Engineer: The target is a DUF1033 family protein from Bacilli: MYEVIYMKADFEPWWMFEGWEEEVLSRQTFFDECHAMNFLEETLSNLRVKYKNESVKKNCFFAFWSENEKLSCEACSDDLQIYHGIILLFEGRPYSKWK

The starting antibody Fv, numbered sequentially along each chain, is: VH: EVQLVQSGPELKKPGASVKVSCKASGYNFTDSELNWVRQAPGQGLEWMGWIIPVLSDITYADDFKGRFVFSLDTSVSTAYLQISSLKAEDTAVYYCERQYKTSNWGQGTLVTVSS VL: DIQVTQSPSSLSASVGDRVTITCITSTDVQHFLNWYQQKPGKVPKLLISGVSNLQPGVPSRFSGSGSGTDFTLTISSLQPEDVATYYCLQDQDLPDTFGQGTKVEIK

Computed backbone of the complex, before any changes:
């Protein structure tokens, strides 16, 4: 079972900090890899139009951001960068054809 | 302060097993990936694999699939590397390494395998 | 697997010299290239993460640059305490891969 996760947080999706699931905004489930990849490709294409900054880690974690989208934090020395994260999971774990 | 304290050196014969421990302190053990890295005497660094505690997800590099087993005991914030059917070429220093914005290394565990 | 090739394999330089170490990756690793220092008899230490981000406590004579497949570690003025083996690591894709190392010595 494949999942494409969209999250929005003040950290990149590849950290997967404890409680990261609280930051999830949507979750799309697929049994078929081809459908999952098609949905992922479409999702990434849409985000690439909206955000000029992107990083890809392990081919299953995608981070998108705009430098002016930040969260105000009075207890911090600076504002926190907001990331739009995409995670591709297979069987509840980060997808990897290498595994 | 983040610390990774590994178990002491091991001297083993071929065919034996060894279990290296890596006790973490100074952070929430489940918050970050933990890597295992090997360094044979006089050689470079070699990534063995990682464990992601929050997902209970383990990945091994190809050369380490089989005889090498990673595990955790979250109740004591400790990671383990077990090597079975030891061979002379397993002689190396084994490091645990935490990666979370920065990098923290254990002190290394020398495993010596000799006849 | 992403191949990571360091050059040179070793070098010898005088105190005060500018030292440059190169890593080339077989595929685009974006900014996921890190530099480690291992002094003789010591554990490895992260110097630079994400190509160019100096770690706390690392002297400013160390700098990193590059992107994609070509990366450089520079020591602007070599000091005696910089005698070490330097490794780059790509962590963009599995498996993580180290370069073979560059041994830096003083003449």
């Amino acid at each position: 079972m494949y999942e494409v996760i969209y999250m929005k947080a003040d950290f990149e999706p590849w950290w997967m900090f404890e409680g990261w699931e609280e930051e999830v905004l949507s979750r799309q489930t697929f049994f078929d890899e081809c459908h999952a990849m098609n949905f992922l490709e479409e999702t990434l294409s849409n985000l690439r139009v909206k955000y000029k900054n992107e990083s890809v880690k392990k081919n299953c974690f995608f981070a998108f951001w705009s430098e002016n989208e930040k969260l105000s934090c009075e207890a911090c020395s600076d504002d926190l960068q907001i990331y739009h994260g995409i995670i591709l999971l297979f069987e509840g774990r980060p997808y990897s054809k290498w595994k | 302060e983040v610390q990774l304290v590994q178990s002491g050196p091991e001297l083993k014969k071929p065919g034996a097993s060894v279990k290296v421990s890596c006790k973490a302190s100074g952070y929430n053990f489940t918050d970050s990936e933990l890597n295992w890295v090997r360094q044979a005497p006089g050689q470079g660094l070699e990534w063995m694999g990682w464990i992601i505690p929050v997902l209970s997800d383990i990945t091994y590099a190809d050369d380490f699939k089989g005889r090498f087993v990673f595990s955790l005991d979250t109740s004591v914030s400790t990671a383990y590397l077990q090597i079975s059917s030891l061979k002379a070429e397993d002689t190396a220093v084994y490091y645990c390494e935490r990666q979370y914005k920065t990098s923290n290394w254990g002190q290394g565990t020398l495993v010596t395998v000799s006849s | 697997d992403i191949q990571v090739t360091q050059s040179p394999s070793s070098l010898s330089a005088s105190v005060g010299d500018r030292v440059t170490i190169t890593c080339i990756t077989s595929t685009d690793v974006q900014h996921f290239l890190n530099w480690y220092q291992q002094k003789p008899g010591k554990v490895p230490k992260l110097l630079i993460s994400g190509v160019s981000n100096l770690q706390p406590g690392v002297p400013s004579r160390f700098s990193g640059s590059g992107s994609g497949t070509d990366f450089t570690l520079t020591i602007s003025s070599l000091q005696p305490e910089d005698v070490a083996t330097y490794y780059c690591l790509q962590d963009q894709d599995l498996p993580d891969t180290f370069g073979q190392g560059t041994k830096v010595e003083i003449k």

Analyst: All structures and outcomes here are model predictions, untested by experiment.

Engineer: What does H:I52L/L:L94F do in round one?

Analyst: Predicted affinity rises sharply. In CDR-H2, isoleucine only grazed the target's P94, whereas leucine packs against M16 and P94. In CDR-L3, phenylalanine keeps leucine's contacts with K58 and W98 and adds S96 and K99. Broader packing plausibly outweighs the lost H:D57 salt bridge to R93, though neither mutation is isolated. This becomes the best design so far.

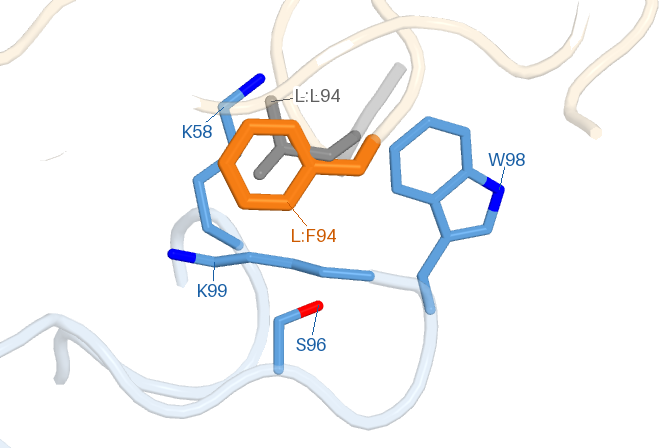
L:L94F beside K58, S96, W98 and K99, with old side chains gray, new ones orange and target residues (unprefixed) blue. Each close-up shows one of several predicted models, with close polar atoms joined by dashes; the text counts only contacts that most of the models share.

Engineer: And H:Y100F/L:F94L?

Analyst: A large predicted loss, so neither stays. Either ring at H:100, in CDR-H3, rests on F17. Leucine gives up S96 and K99, and H:T59 loses its hydrogen bond to K99, suggesting that the larger L:F94 supports this patch.

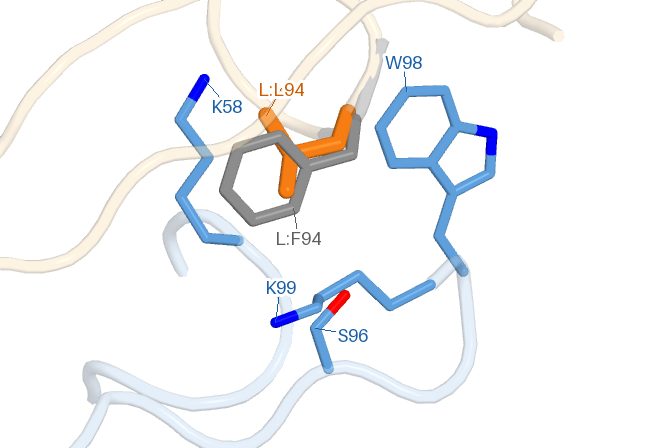
L:F94L with K58, S96, W98 and K99.

Engineer: What about L:Q30D/L:D91Y/L:F94L?

Analyst: It is far less likely to bind, by the model, and is dropped. Before, L:Q30 in CDR-L1 hydrogen-bonded to V56's backbone, L:D91 in CDR-L3 formed a salt bridge with K57, and L:F94 packed around W98. The variant has no reliable placement, so its contacts cannot be read.

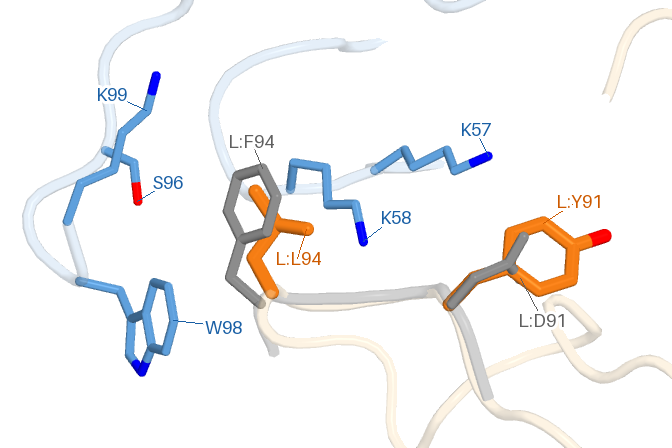
L:F94L/L:D91Y laid onto the earlier design's pose, near K57, K58, W98 and K99.

Engineer: Round four is H:S32G/H:E33W/L:H31E.

Analyst: That is expected to enhance affinity, and all three carry forward. None of these CDR-H1 and CDR-L1 positions had a steady contact. Now tryptophan packs on M16 and F61 and hydrogen-bonds to W14's backbone, glycine brushes W15 and M16, and glutamate hydrogen-bonds to S55. An aromatic seems to suit this nonpolar patch, but the credit is shared.

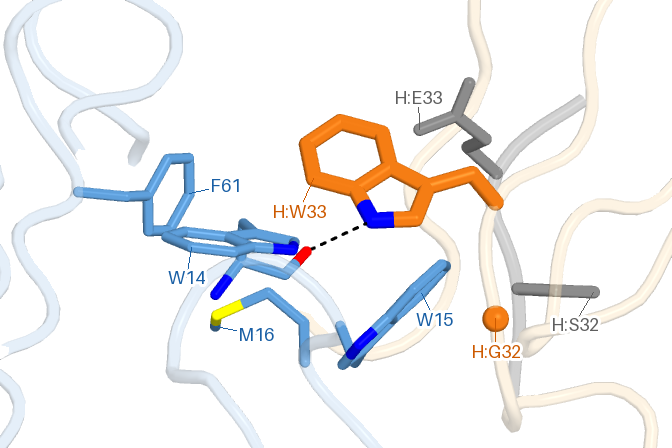
H:E33W/H:S32G with W14, W15, M16 and F61.

Engineer: How does H:G32I/L:D91Q fare?

Analyst: It scores far below the best design so far. Isoleucine reaches F17, but H:W33 and H:V54 lose M16, perhaps displaced by its bulk. Neutral glutamine gives up the K57 salt bridge and only skims K57 and K58. Either could be responsible.

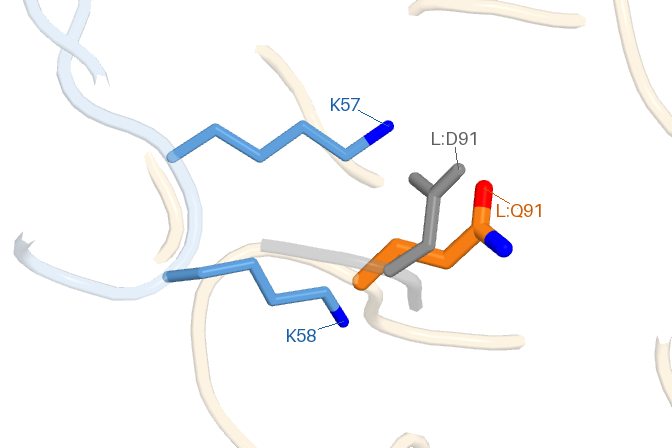
L:D91Q next to K57 and K58.

Engineer: And H:D57W alone?

Analyst: Predicted affinity falls steeply. In CDR-H2, tryptophan keeps aspartate's packing on R93 and P94 and adds W98, but H:W33 and H:V54 lose M16, and H:L52 loses P94. The ring may unseat its neighbors, and it removes an acid from a basic region.

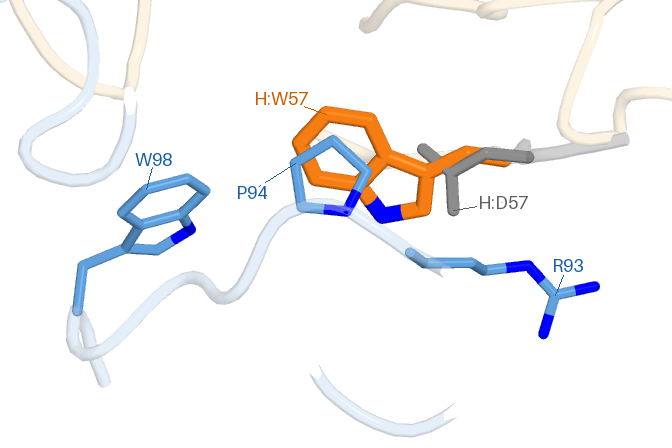
H:D57W with R93, P94 and W98.

Engineer: What does H:Y100F do by itself?

Analyst: It gives a predicted gain and is kept. Tyrosine packed on F17; phenylalanine covers W15 too, and L:Q30 gains packing on V56. Shedding the polar hydroxyl may suit these aromatic neighbors. That points toward L:F94L in round two, although the background has since changed.

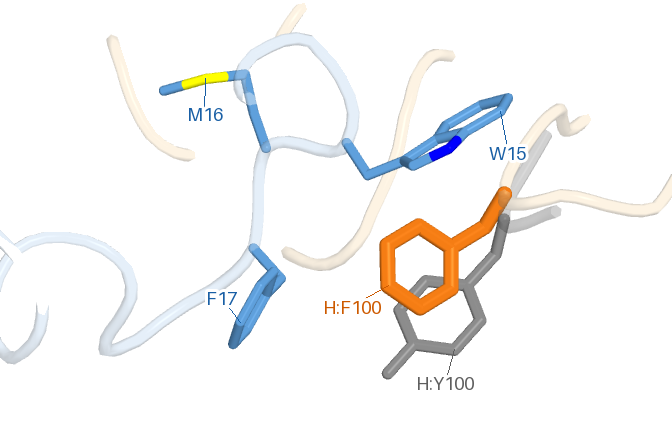
H:Y100F against W15, M16 and F17.

Engineer: Next comes H:N28T/H:D57S.

Analyst: The pair is expected to reduce affinity. In CDR-H1, asparagine hydrogen-bonded to E18, which threonine hardly reaches. H:D57 by now forms a salt bridge with K99; serine loses that and P94, keeping only R93. This round cannot separate the two effects.

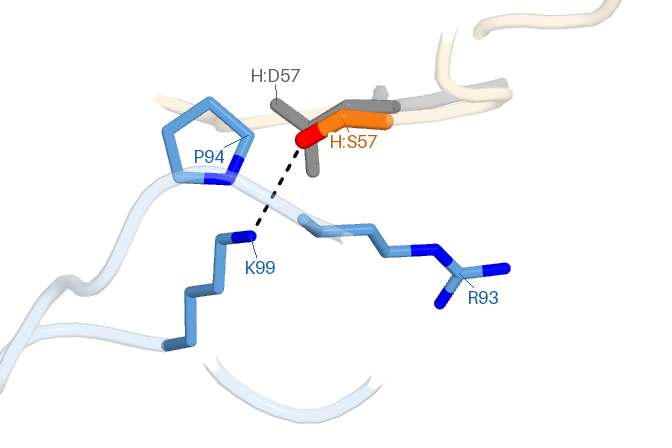
H:D57S with R93, P94 and K99.

Engineer: And H:N28T/H:D57S/L:D93T?

Analyst: This also scores below the best design so far. The same heavy-chain contacts go, and in CDR-L3 threonine gives up aspartate's hydrogen bond to N59. A new bond from H:S56's backbone to R93 apparently does not compensate.

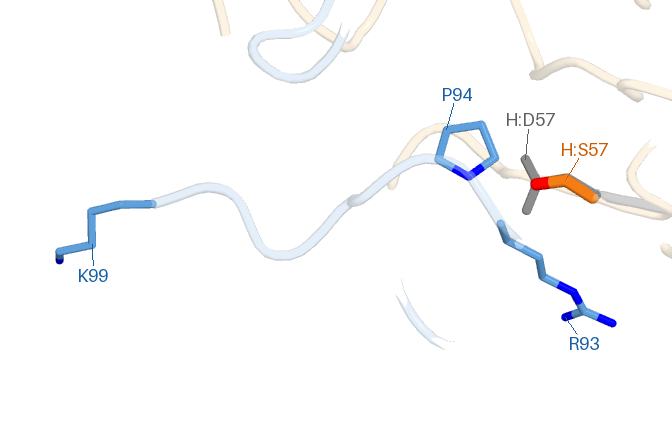
H:D57S near R93, P94 and K99.

Engineer: What happens with H:L55A/H:D57N?

Analyst: A large predicted loss. In CDR-H2, leucine lay against M16, W20 and P94, while alanine merely brushes R93 and P94. Asparagine retains aspartate's packing but cannot form the K99 salt bridge. H:G32 also loses its backbone bond to M16. Both nonpolar bulk and charge may matter.

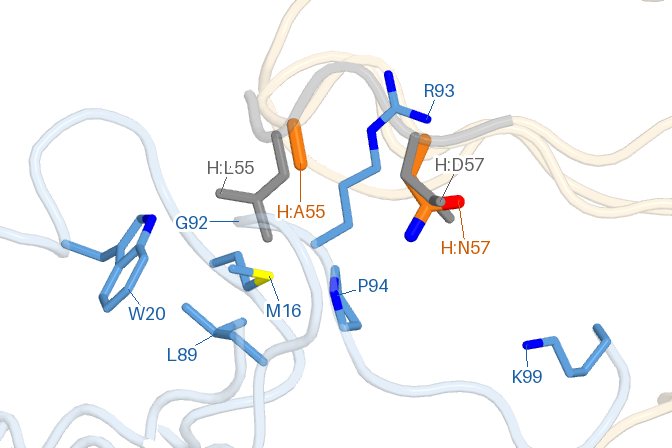
H:L55A/H:D57N amid M16, W20, R93, P94 and K99.

Engineer: How about H:T30K/H:D57S/L:Q92Y?

Analyst: It is less likely to bind, by the model. In CDR-H1, lysine replaces threonine's hydrogen bond to E18 with a salt bridge, but serine again forfeits K99 and P94. In CDR-L3, tyrosine keeps the backbone pairing with K58 while losing glutamine's bond to V56. Any benefit from lysine is masked.

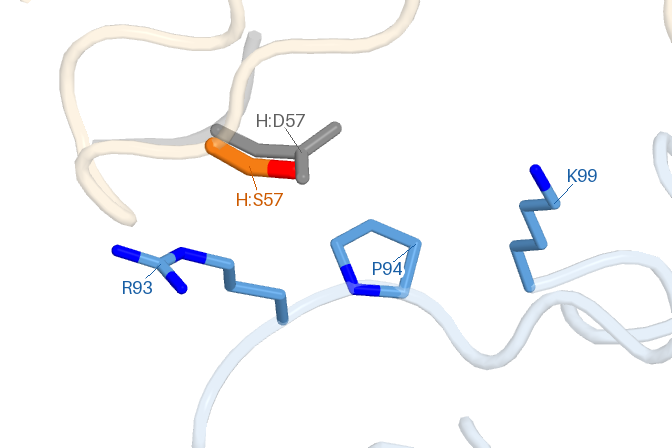
H:D57S facing R93, P94 and K99.

Engineer: Round twelve is H:T30A/H:F100Y/L:F32M.

Analyst: Predicted affinity falls. Alanine lacks the hydroxyl that bonded to E18, while tyrosine still contacts W15 and F17. In CDR-L1, phenylalanine spanned W14, S55 and K57; methionine holds only K57, and L:E31 loses its bond to S55. A flat ring may fit better there, though it is not tested alone.

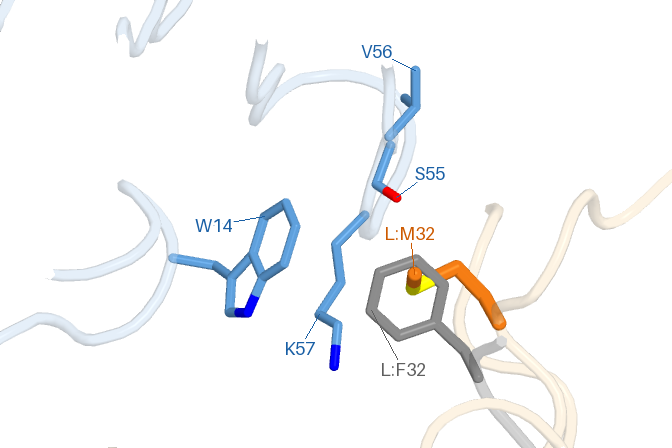
L:F32M with W14, S55, V56 and K57.

Engineer: And H:D57S on its own?

Analyst: A predicted loss. Serine keeps R93 but loses P94 and the K99 salt bridge, so it could account for the declines in rounds eight, nine and eleven. Aspartate probably supplies both suitable size and complementary charge.

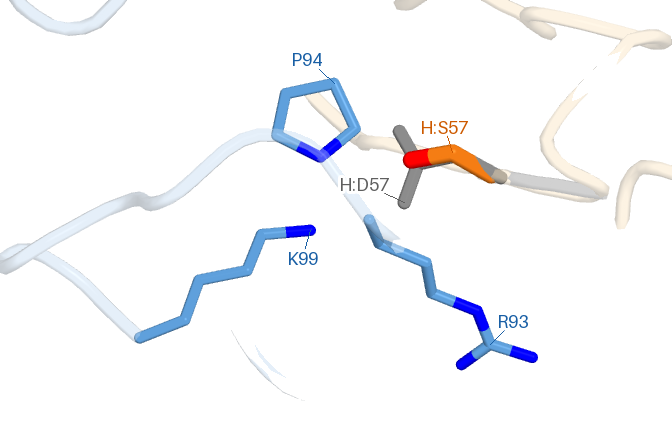
H:D57S beside R93, P94 and K99.

Engineer: What of H:L52I/H:F100Y/L:F94L?

Analyst: These reversions score far below the best design so far. Isoleucine loses M16 and tyrosine loses W15, which may loosen the grip on that loop. Leucine actually packs on K58 and W98, whereas L:F94 now only grazes K58, so contacts do not explain any preference for phenylalanine there.

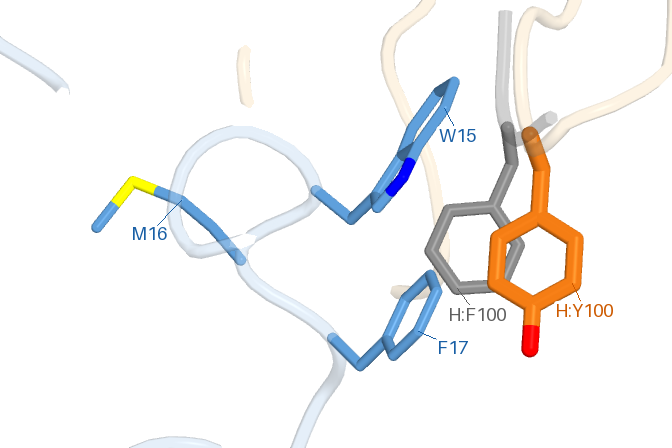
H:F100Y with W15, M16 and F17.

Engineer: What does L:D93T do alone?

Analyst: Predicted affinity is essentially unchanged, and it is not adopted. Threonine loses the hydrogen bond to N59 and just brushes K58, so that bond appears dispensable.

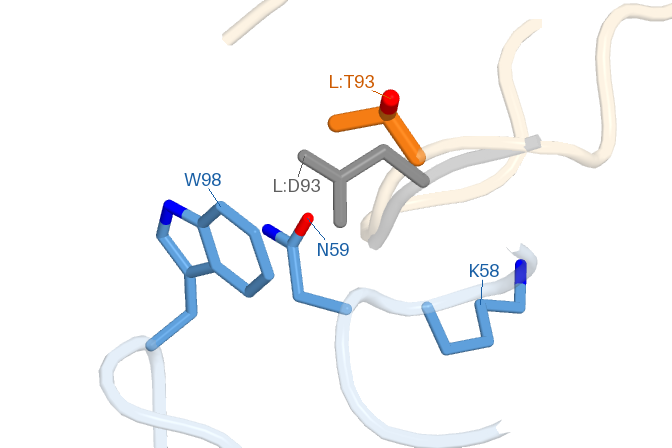
L:D93T near K58, N59 and W98.

Engineer: And H:L55F/H:D57R/H:F100W?

Analyst: They are expected to reduce affinity greatly. The original residues held the M16 patch, K99 and the W15/F17 pair, respectively; the model cannot place the variant with confidence. All three side chains grow, and arginine puts positive charge near R93 and K99, so crowding or repulsion is possible.

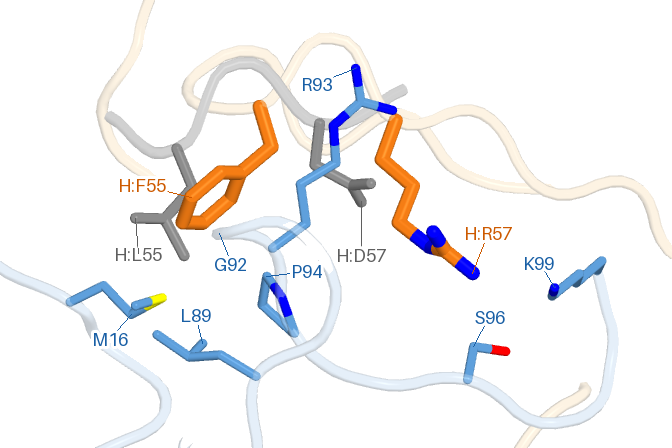
H:L55F/H:D57R with M16, R93, P94 and K99.

Engineer: How does H:N28T fare by itself?

Analyst: It scores about level with the best design so far, which stays. Threonine keeps only a faint contact with E18. Asparagine's hydrogen bond seems to add little, perhaps because H:T30 also bonds to E18.

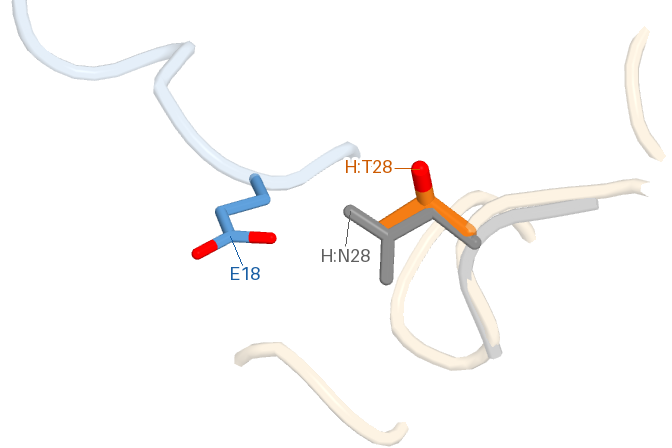
H:N28T next to E18.

Engineer: And L:D91P?

Analyst: Predicted affinity drops sharply. Proline keeps the backbone bond to K58 but loses the packing and salt bridge with K57, and H:G32 and H:D57 lose bonds too. Every replacement tried here removes the acid, which suggests that charge matters, although proline may also distort the loop.

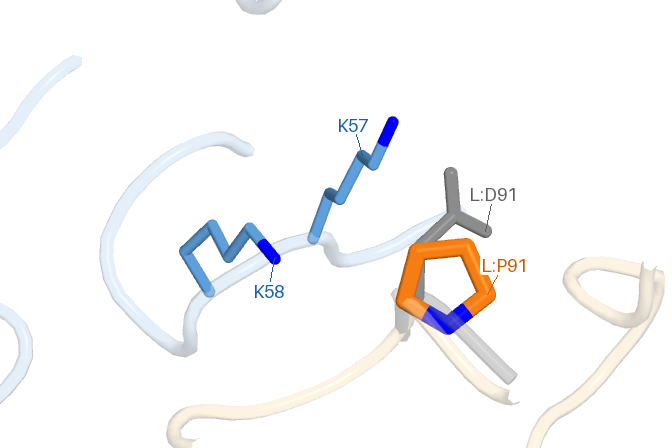
L:D91P with K57 and K58.

Engineer: Which design comes out best overall?

Analyst: The one from round seven, carrying H:S32G/H:E33W/H:I52L/H:Y100F/L:H31E/L:L94F. It scores far above the start, with a confidently predicted interface.

Its sequence is: VH: EVQLVQSGPELKKPGASVKVSCKASGYNFTDGWLNWVRQAPGQGLEWMGWILPVLSDITYADDFKGRFVFSLDTSVSTAYLQISSLKAEDTAVYYCERQFKTSNWGQGTLVTVSS VL: DIQVTQSPSSLSASVGDRVTITCITSTDVQEFLNWYQQKPGKVPKLLISGVSNLQPGVPSRFSGSGSGTDFTLTISSLQPEDVATYYCLQDQDFPDTFGQGTKVEIK

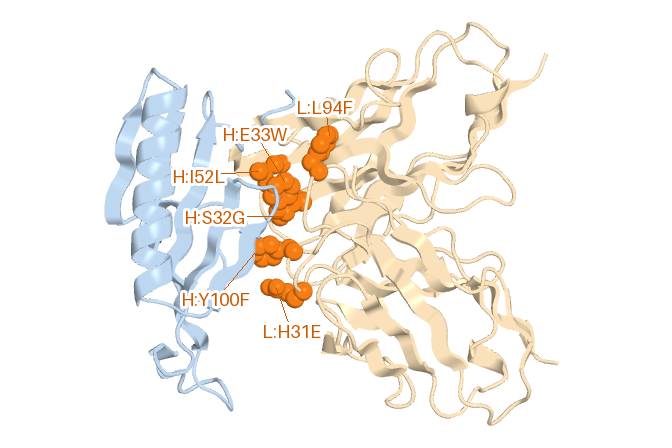
The final complex, target pale blue and binder pale orange, with side chains that differ from the start as orange spheres.

Engineer: What does this target want from a binder?

Analyst: The predictions favor nonpolar packing around the target's W14 to F17 loop and nearby W20, F61 and P94. That means phenylalanine at H:100 and, on evidence from combined mutations, tryptophan at H:33, leucines at H:52 and H:55, glycine at H:32 and phenylalanine at L:32. They also lean toward phenylalanine at L:94, for less clear reasons.

The target's lysines call for acids: aspartate at H:57 for K99 and at L:91 for K57. L:D96 pairs with K58 but was never varied. The hydrogen bonds from H:N28 and L:D93 look optional, since either position tolerates threonine.

The predictions argue against replacing H:D57 or L:D91, and against adding bulk or trimming side chains where doing so costs the packing on M16.